# Fitting a minibinder to an MmcQ/YjbR family protein

An arginine reaches out from a strand of the target, offering a positive charge at its tip and a long stem to lean against. Around it lie hydrophobic side chains, other basic residues and a glycine-rich loop. The target is an MmcQ/YjbR family DNA-binding protein from Planctomycetota, possibly just one domain of it, and the binder is a helical protein of 82 residues. None of these binders has been made or tested, so all structures and outcomes are computed.

Target sequence: MVRRLALAFPEAVESSHFDVADFRVRKKIFATIHPTGKSGALLRLGADQTSTLADSDPDTFKSAGGGVALIVQFARVGKAHYAHLIEQAWRAIAPKKALAARDARRGKT

Starting binder: MSPLEFLKKELEEILEKIDNPKKRKKYLKKFEEISKLPPKEFEKKFEKEIFKKIKKNYPEVALDIEDLSIMIDQYVIFKLNQ

This is the structural model for those sequences.
Amino acid sequence: MVRRLALAFPEAVESSHFDVADFRVRKKIFATIHPTGKSGALLRLGADQTSTLADSDPDTFKSAGGGVALIVQFARVGKAHYAHLIEQAWRAIAPKKALAARDARRGKT
Amino acid sequence: MSPLEFLKKELEEILEKIDNPKKRKKYLKKFEEISKLPPKEFEKKFEKEIFKKIKKNYPEVALDIEDLSIMIDQYVIFKLNQ
């Protein structure tokens, strides 16, 4: 599920760190799969969004990666909300050309 | 390659981008020292003594050190679930 959503974005590629799958744009991580798969995915949202979400619902969202990434619990978040957060993580890193390509696709559908 | 060896190699590559050989040696030595600590203490000291200082003093590698911080968080989760 996370893999399919992450790889749908322009210029997104799958990579790994010590056998843990991650997803990158511009060679920078925007999402990873949780190593155990039980608690959810890590999303690189940046410090402001991470702190806001982690403070608002700490049972669902936990701060990670020095405060720039958010761990999201799969069981506590609906698929649409989760898909939105993955896109926000990708948008925080993606180059302008990729953002424009994504926005053009959404306009066509 | 072990996860700690992977993480050390990632830090070495980041530090090669910093134009300060003495600081590169200092941060690498600090990483080796703290990597021997229990995972939670390792993460806390990395954030305080390496992550925050590099982001403040070398913004040209800020995104790179954030990648490493994410990987260290994943390493800690990995160790705590063994």
């Amino acid at each position: 599920m996370v893999r399919r959503l992450a790889l749908a974005f322009p210029e997104a590629v799958e990579s790994s760190h010590f056998d843990v799958a991650d997803f990158r744009v511009r060679k920078k991580i925007f999402a990873t799969i949780h190593p155990t798969g039980k608690s959810g995915a890590l999303l690189r949202l940046g410090a402001d969004q991470t702190s806001t979400l982690a403070d608002s619902d700490p049972d669902t969202f936990k701060s990670a990666g020095g405060g720039v990434a958010l761990i999201v619990q799969f069981a506590r978040v609906g698929k649409a909300h989760y898909a939105h957060l993955i896109e926000q993580a990708w948008r925080a890193i993606a180059p302008k050309k990729a953002l424009a390509a994504r926005d053009a696709r959404r306009g066509k559908t | 390659m072990s996860p700690l060896e992977f993480l050390k190699k990632e830090l070495e590559e980041i530090l090669e981008k910093i134009d300060n050989p003495k600081k590169r040696k200092k941060y690498l030595k600090k990483f080796e020292e703290i990597s021997k600590l229990p995972p939670k203490e390792f993460e806390k000291k990395f954030e305080k003594e390496i992550f925050k200082k590099i982001k403040k003093n070398y913004p040209e590698v800020a995104l790179d050190i954030e990648d490493l911080s994410i990987m260290i968080d994943q390493y800690v989760i990995f160790k705590l679930n063994q």

The binder lays helix 4 across the site, where that arginine is the target's R44, and helices 1 and 3 add contacts. Each candidate is compared with the parent sequence, meaning the best design so far.

## 1. N81->H

The binder's N81, at the end of helix 4, rests against the target's T36. Would the binder be predicted to bind better or worse after N81->H?

Result: Neither, it should be similar. Histidine keeps the same contact, suggesting that this edge position accepts either polar side chain. N81 stays.

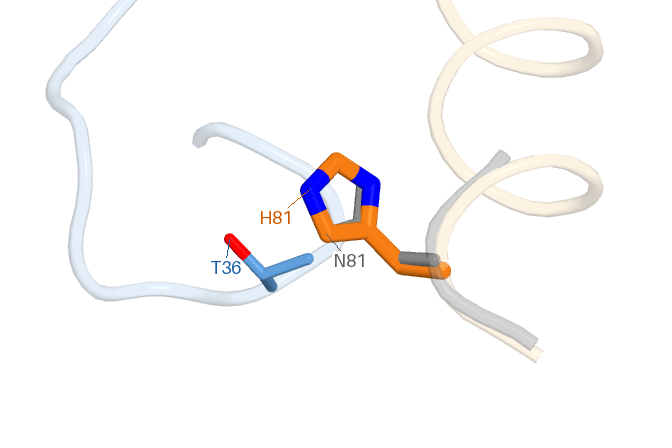
N81->H beside the target's T36, with the old side chain gray, the new one orange and target residues blue. These views use one predicted model apiece and draw its polar contacts as dashes; the discussion ignores those that don't recur across predictions.

## 2. D73->S

The binder's D73, in helix 4, touches the target's A64. Does D73->S represent an improvement in predicted binding?

Result: Yes, an improvement. Serine hydrogen-bonds to the backbone of the target's G65, and the binder's Q74 gains a bond to the backbone of the target's I33. A small hydroxyl probably suits the glycine loop better than a carboxylate, which is costly to strip of water. This candidate becomes the parent sequence.

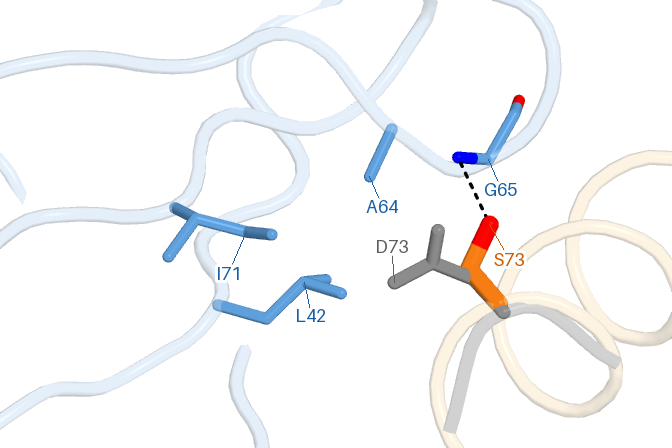
D73->S with the target's L42, A64, G65 and I71.

## 3. E66->L + S73->D

The binder's E66 forms a salt bridge with the target's R44 and touches its V68, while the binder's S73 bonds to the glycine loop. Is E66->L + S73->D predicted to be harmful or helpful to the complex?

Result: Very harmful. The binder no longer has a reliable modelled placement. Leucine cannot pair with arginine, and aspartate undoes the previous gain, but their shares of the loss are unknown. Neither is kept.

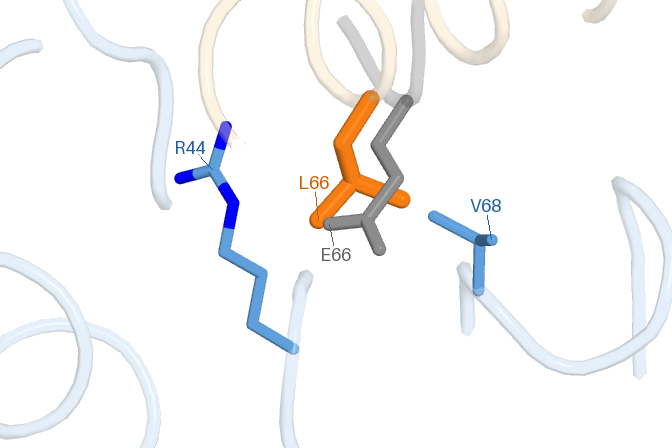
E66->L with the target's R44 and V68.

## 4. D64->E + I70->G

The binder's D64 pairs with the target's K28, and its I70 nestles against the target's L42, R44, V68 and A69. Does D64->E + I70->G sacrifice predicted binding strength?

Result: Yes, a great deal. Glutamate only grazes K28, and glycine makes no lasting contact. Glycine removes hydrophobic bulk and tends to loosen helices, although the weakened charge pair may matter too. The parent sequence stands.

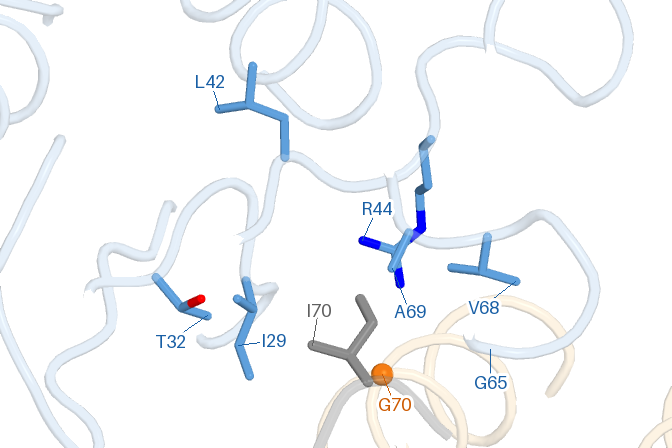
I70->G with target residues including L42, R44, V68 and A69.

## 5. F6->S + E66->R

The binder's F6, in helix 1, lies against the target's H17 and F18, and its E66 pairs with the target's R44. Does F6->S + E66->R compromise predicted recognition of the target?

Result: Yes, severely. No dependable binding arrangement emerges. Serine gives up an aromatic surface and arginine would face a like charge, so either could be responsible. Both are dropped.

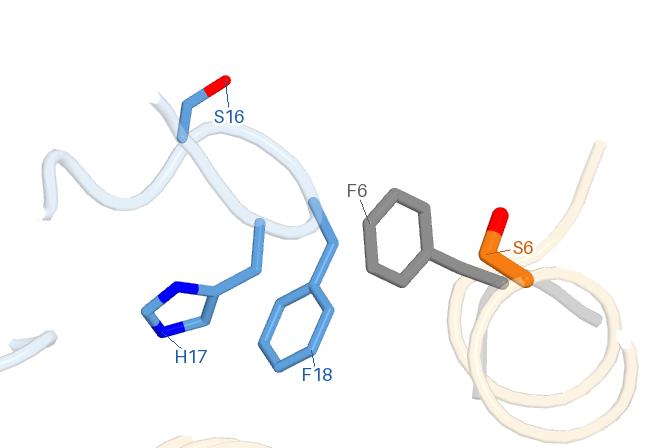
F6->S, laid onto the earlier design's pose, with the target's S16, H17 and F18.

## 6. L63->Y + Y75->P

The binder's L63 touches the target's K28 and bonds through its own backbone to the target's R44. The binder's Y75 leans on the target's F18. Would you expect L63->Y + Y75->P to destabilise the complex?

Result: Yes, it is likely much less stable. Tyrosine retains the leucine's contacts, but proline loses F18, and the binder's D64 loses its salt bridge. Proline disrupts helical hydrogen bonding, making it the likelier culprit, though it is not tested alone. The candidate is set aside.

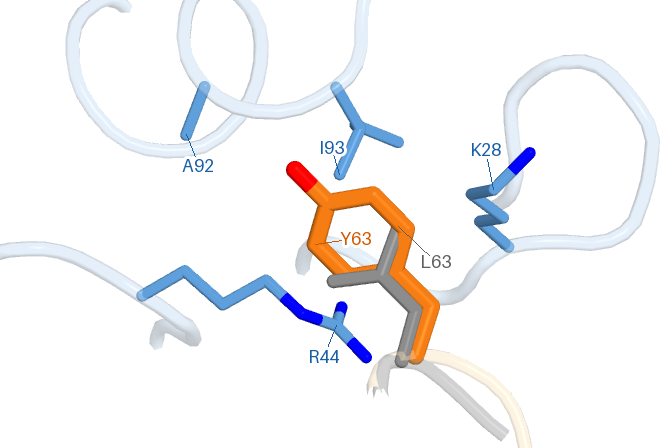
L63->Y with target residues including K28 and R44.

## 7. F51->H + I70->H

The binder's F51, in helix 3, covers the target's G66, while its I70 sits against the target's L42, R44, V68 and A69. Would binding be predicted to get better or worse after F51->H + I70->H?

Result: Much worse, apparently. The binder's position becomes uncertain. A polar ring may fit poorly among isoleucine's largely hydrophobic neighbours, but the two mutations cannot be separated here. Neither carries forward.

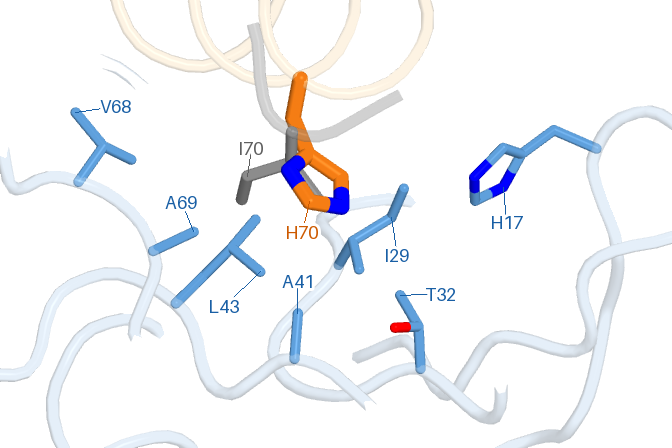
I70->H with target residues including I29, T32, V68 and A69.

## 8. D64->Y

The binder's D64 offers its negative charge to the target's K28. Does D64->Y represent an improvement in predicted binding?

Result: No, a regression. Tyrosine lies against the lysine, but the salt bridge is gone. This single mutation suggests that touching K28 is worth less than pairing with its charge. D64 stays.

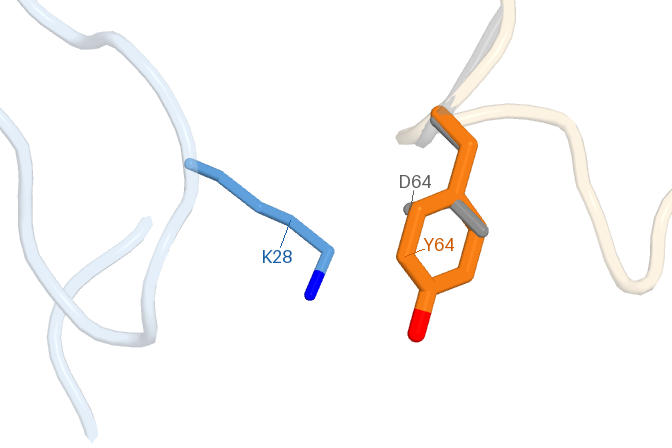
D64->Y beside the target's K28.

## 9. L63->E + Q74->S

The binder's L63 contacts the target's K28 and R44. The binder's Q74 touches the target's H17, P35 and L42 and hydrogen-bonds to its T32 and the backbone of its I33. Is L63->E + Q74->S predicted to be harmful or helpful?

Result: Helpful. Glutamate forms a salt bridge with the target's R26 and keeps the backbone bond to R44. Serine hydrogen-bonds to H17, and the binder's I77 now reaches L42. Added charge pairing and reduced crowding are both plausible reasons. The pair enters the parent sequence, joining S73.

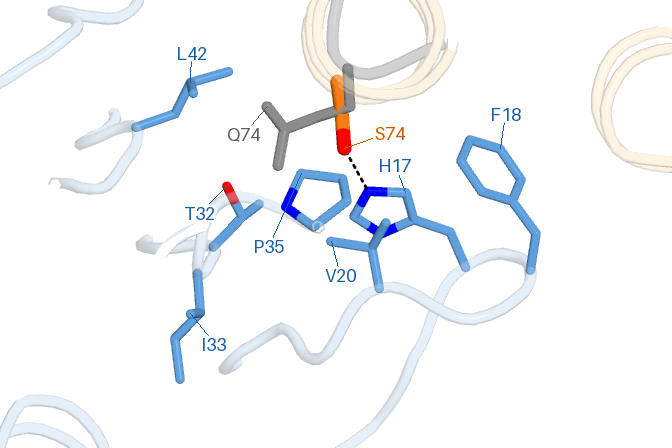
Q74->S with target residues including H17, T32, I33, P35 and L42.

## 10. D67->T

The binder's D67 touches the target's K28 and I29, bonds to the backbone of I29 and pairs with the target's R44. Does D67->T sacrifice predicted binding strength?

Result: Yes, heavily. Threonine scarcely reaches I29 or R44, and the binder's D64 loses its salt bridge too. One carboxylate appears to tie the target's backbone and arginine together, which a neutral hydroxyl cannot manage here. D67 is retained.

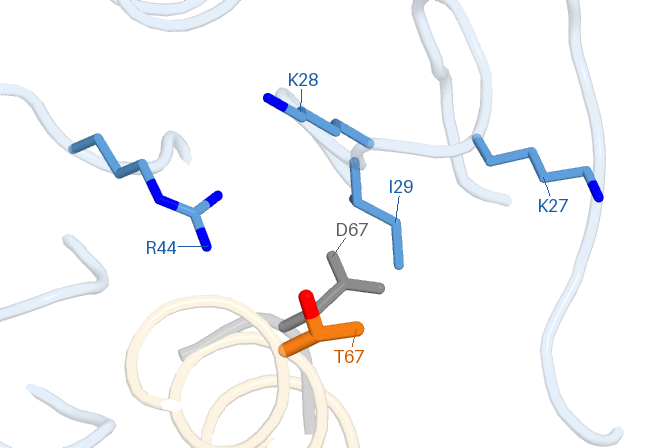
D67->T with the target's K27, K28, I29 and R44.

## 11. E63->L + S74->E

The binder's E63 pairs with the target's R26, and its S74 bonds to the target's H17. Does E63->L + S74->E compromise predicted recognition?

Result: Yes, badly. Leucine returns to the target's K28 and gives up R26. Glutamate bonds to the target's T32 and H34, while the binder's I77 loses the target's L42. The new bonds may not repay a partly buried charge and a lost salt bridge. Both mutations are discarded.

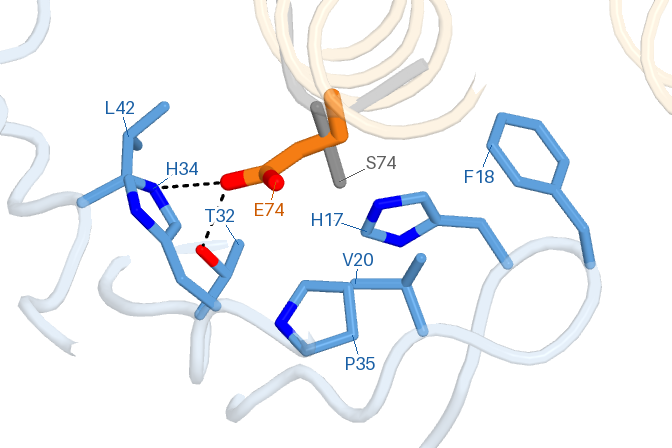
S74->E with target residues including H17, T32, H34 and L42.

## 12. F51->S

The binder's F51 rests on the target's G66. Would you expect F51->S to destabilise the complex?

Result: No, stability likely stays about the same. Serine has no lasting contact, and the binder's S69 loses its bonds to the backbone of the target's G65 and G66. These contacts seem dispensable, which casts suspicion on I70->H in candidate 7. With no gain, F51 remains.

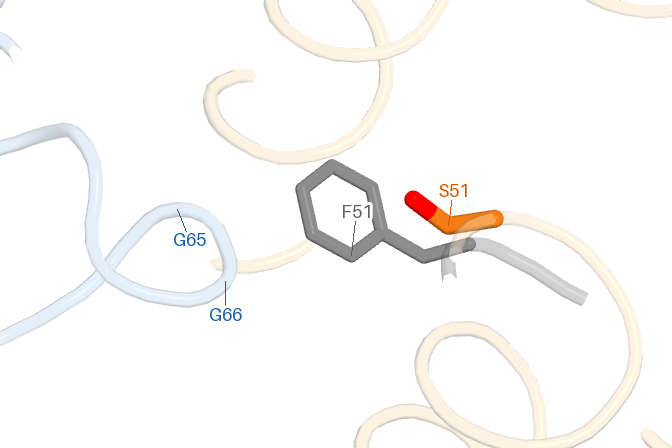
F51->S with the target's G65 and G66.

## 13. D67->E

The binder's D67 links the target's R44 and I29 backbone while touching its K28. Would predicted binding be better or worse after D67->E?

Result: Worse, apparently. Glutamate preserves those interactions, but the binder's E63 loses its backbone bond to R44, its D64 loses the K28 salt bridge, and its I70 leaves the target's A69. The extra carbon probably nudges the neighbours out of position, so length seems to matter along with charge. D67 stays.

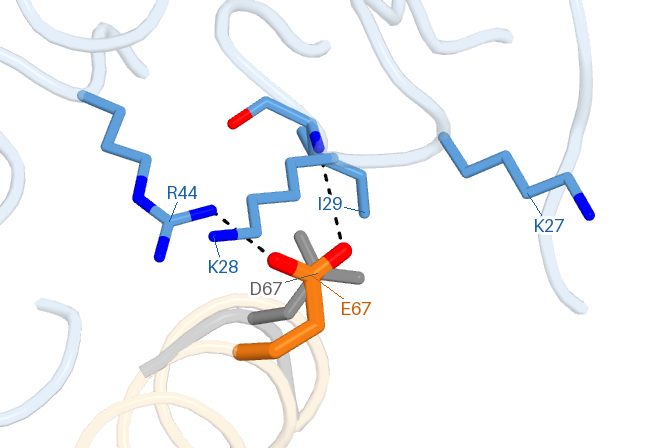
D67->E with the target's K27, K28, I29 and R44.

## 14. Y75->E + I77->E

The binder's Y75 touches the target's F18, and its I77 lies against the target's H34, L42 and I71. Does Y75->E + I77->E represent an improvement in predicted binding?

Result: No, a regression. The glutamates keep most of these partners but lose L42 and form no salt bridges. Charges are probably poor substitutes on this largely hydrophobic surface, though neither mutation is isolated. The parent sequence is unchanged.

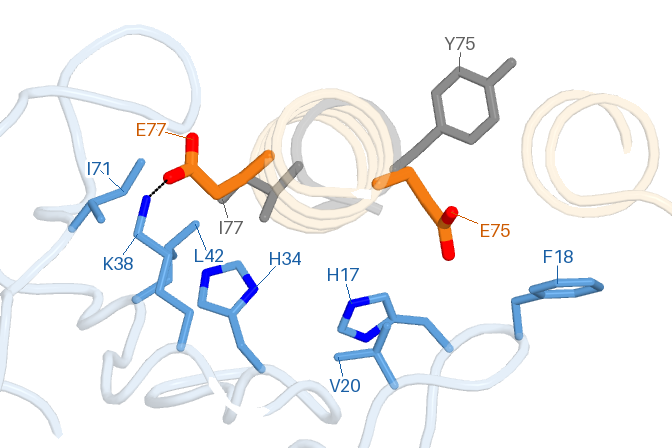
Y75->E + I77->E with target residues including F18, H34, L42 and I71.

## 15. D67->M + I77->N

The binder's D67 engages the target's K28, I29 and R44, while its I77 meets the target's H34, L42 and I71. Is D67->M + I77->N predicted to be harmful or helpful?

Result: Very harmful. Methionine retains only a nonpolar contact with I29, and asparagine bonds to H34 but abandons L42 and I71. Given candidate 10, losing the carboxylate could suffice, although asparagine may add to the cost. Neither is adopted.

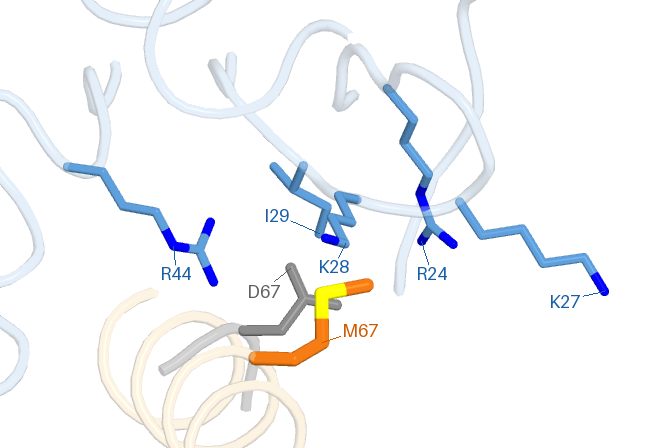
D67->M with target residues including K28, I29 and R44.

## 16. S73->D + S74->Q

The binder's S73 bonds to the backbone of the target's G65, and its S74 to the target's H17. Does S73->D + S74->Q sacrifice predicted binding strength?

Result: Yes, greatly. Both hydrogen bonds disappear: aspartate merely brushes the target, and glutamine touches H17 without bonding to it. The binder's I77 also loses the target's L42. Restoring these starting residues undoes the gain seen in candidate 2 and may crowd the interface. Both serines stay.

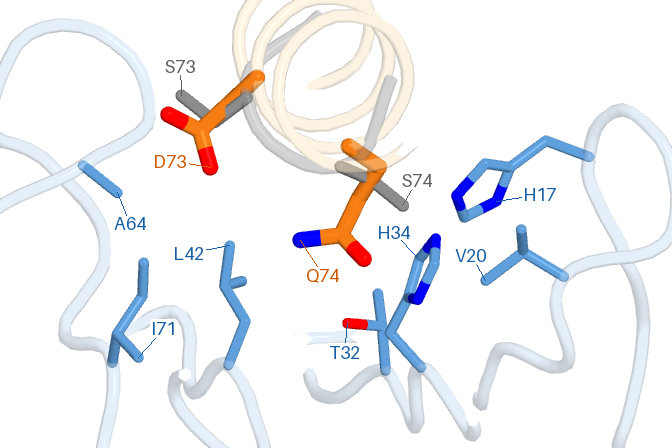
S73->D + S74->Q with target residues including H17, L42, A64 and I71.

## 17. D64->H + Y75->S

The binder's D64 pairs with the target's K28, and its Y75 leans on the target's F18. Does D64->H + Y75->S compromise predicted recognition?

Result: Yes, recognition suffers. Histidine trades the salt bridge for a hydrogen bond to K28, and serine still touches F18 with a much smaller side chain. The lost charge echoes candidate 8, but the missing aromatic ring may also count. The candidate is not kept.

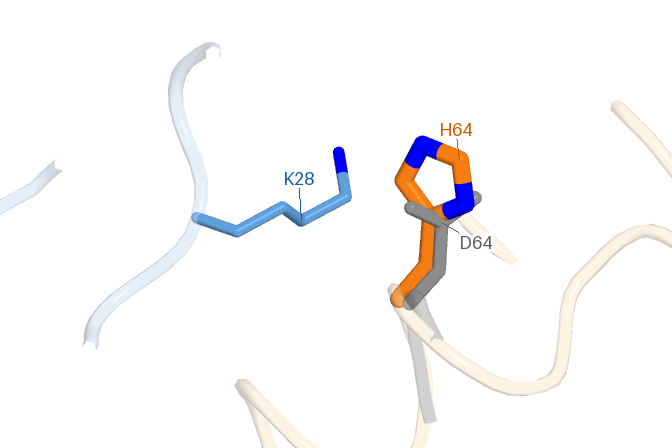
D64->H beside the target's K28.

## 18. K55->Q

The binder's K55, in helix 3, only skims the target's V68. Would you expect K55->Q to destabilise the complex?

Result: No, stability is likely about the same. Glutamine makes no persistent contact, and there was probably little to lose. K55 remains.

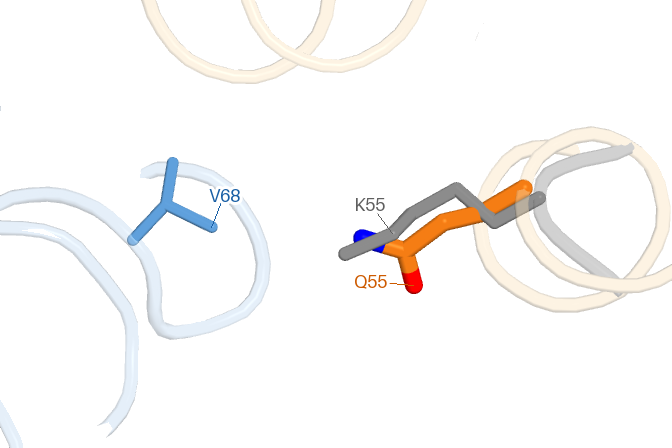
K55->Q near the target's V68.

## What the predictions favor

The best design is candidate 9, carrying L63->E + D73->S + Q74->S. It is predicted to bind far better than the starting binder, with a confidently modelled interface.

Final binder: MSPLEFLKKELEEILEKIDNPKKRKKYLKKFEEISKLPPKEFEKKFEKEIFKKIKKNYPEVAEDIEDLSIMISSYVIFKLNQ

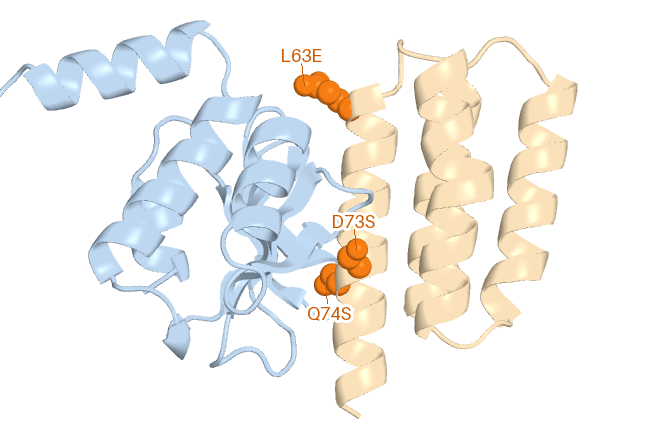
The final complex, with the target pale blue, the binder pale orange and side chains that differ from the start shown as orange spheres.

Helix 4 carries most of the interface, and the predictions favor acidic residues where it meets the target's basic patch. The clearest case is the binder's D67, bridging the target's R44 and I29 backbone, where even glutamate falls short. The binder's D64 suits the target's K28. Its E63 and E66 pair with the target's R26 and R44 respectively, though each is only changed alongside another mutation.

Further along, the predictions favor small hydroxyl side chains: the binder's S73 for the target's G65 backbone and, less certainly, its S74 for the target's H17. Paired mutations also support hydrophobic residues at binder positions 70 and 77, against the target's V68, A69, L42 and I71, and aromatic ones at binder positions 6 and 75, against the target's F18. Binder positions 51, 55 and 81 each tolerate the single substitution tried alone there.

The predictions argue against removing acids from the basic patch, putting larger or charged residues in place of the binder's S73 and S74, making the hydrophobic contacts polar, and placing glycine or proline within helix 4.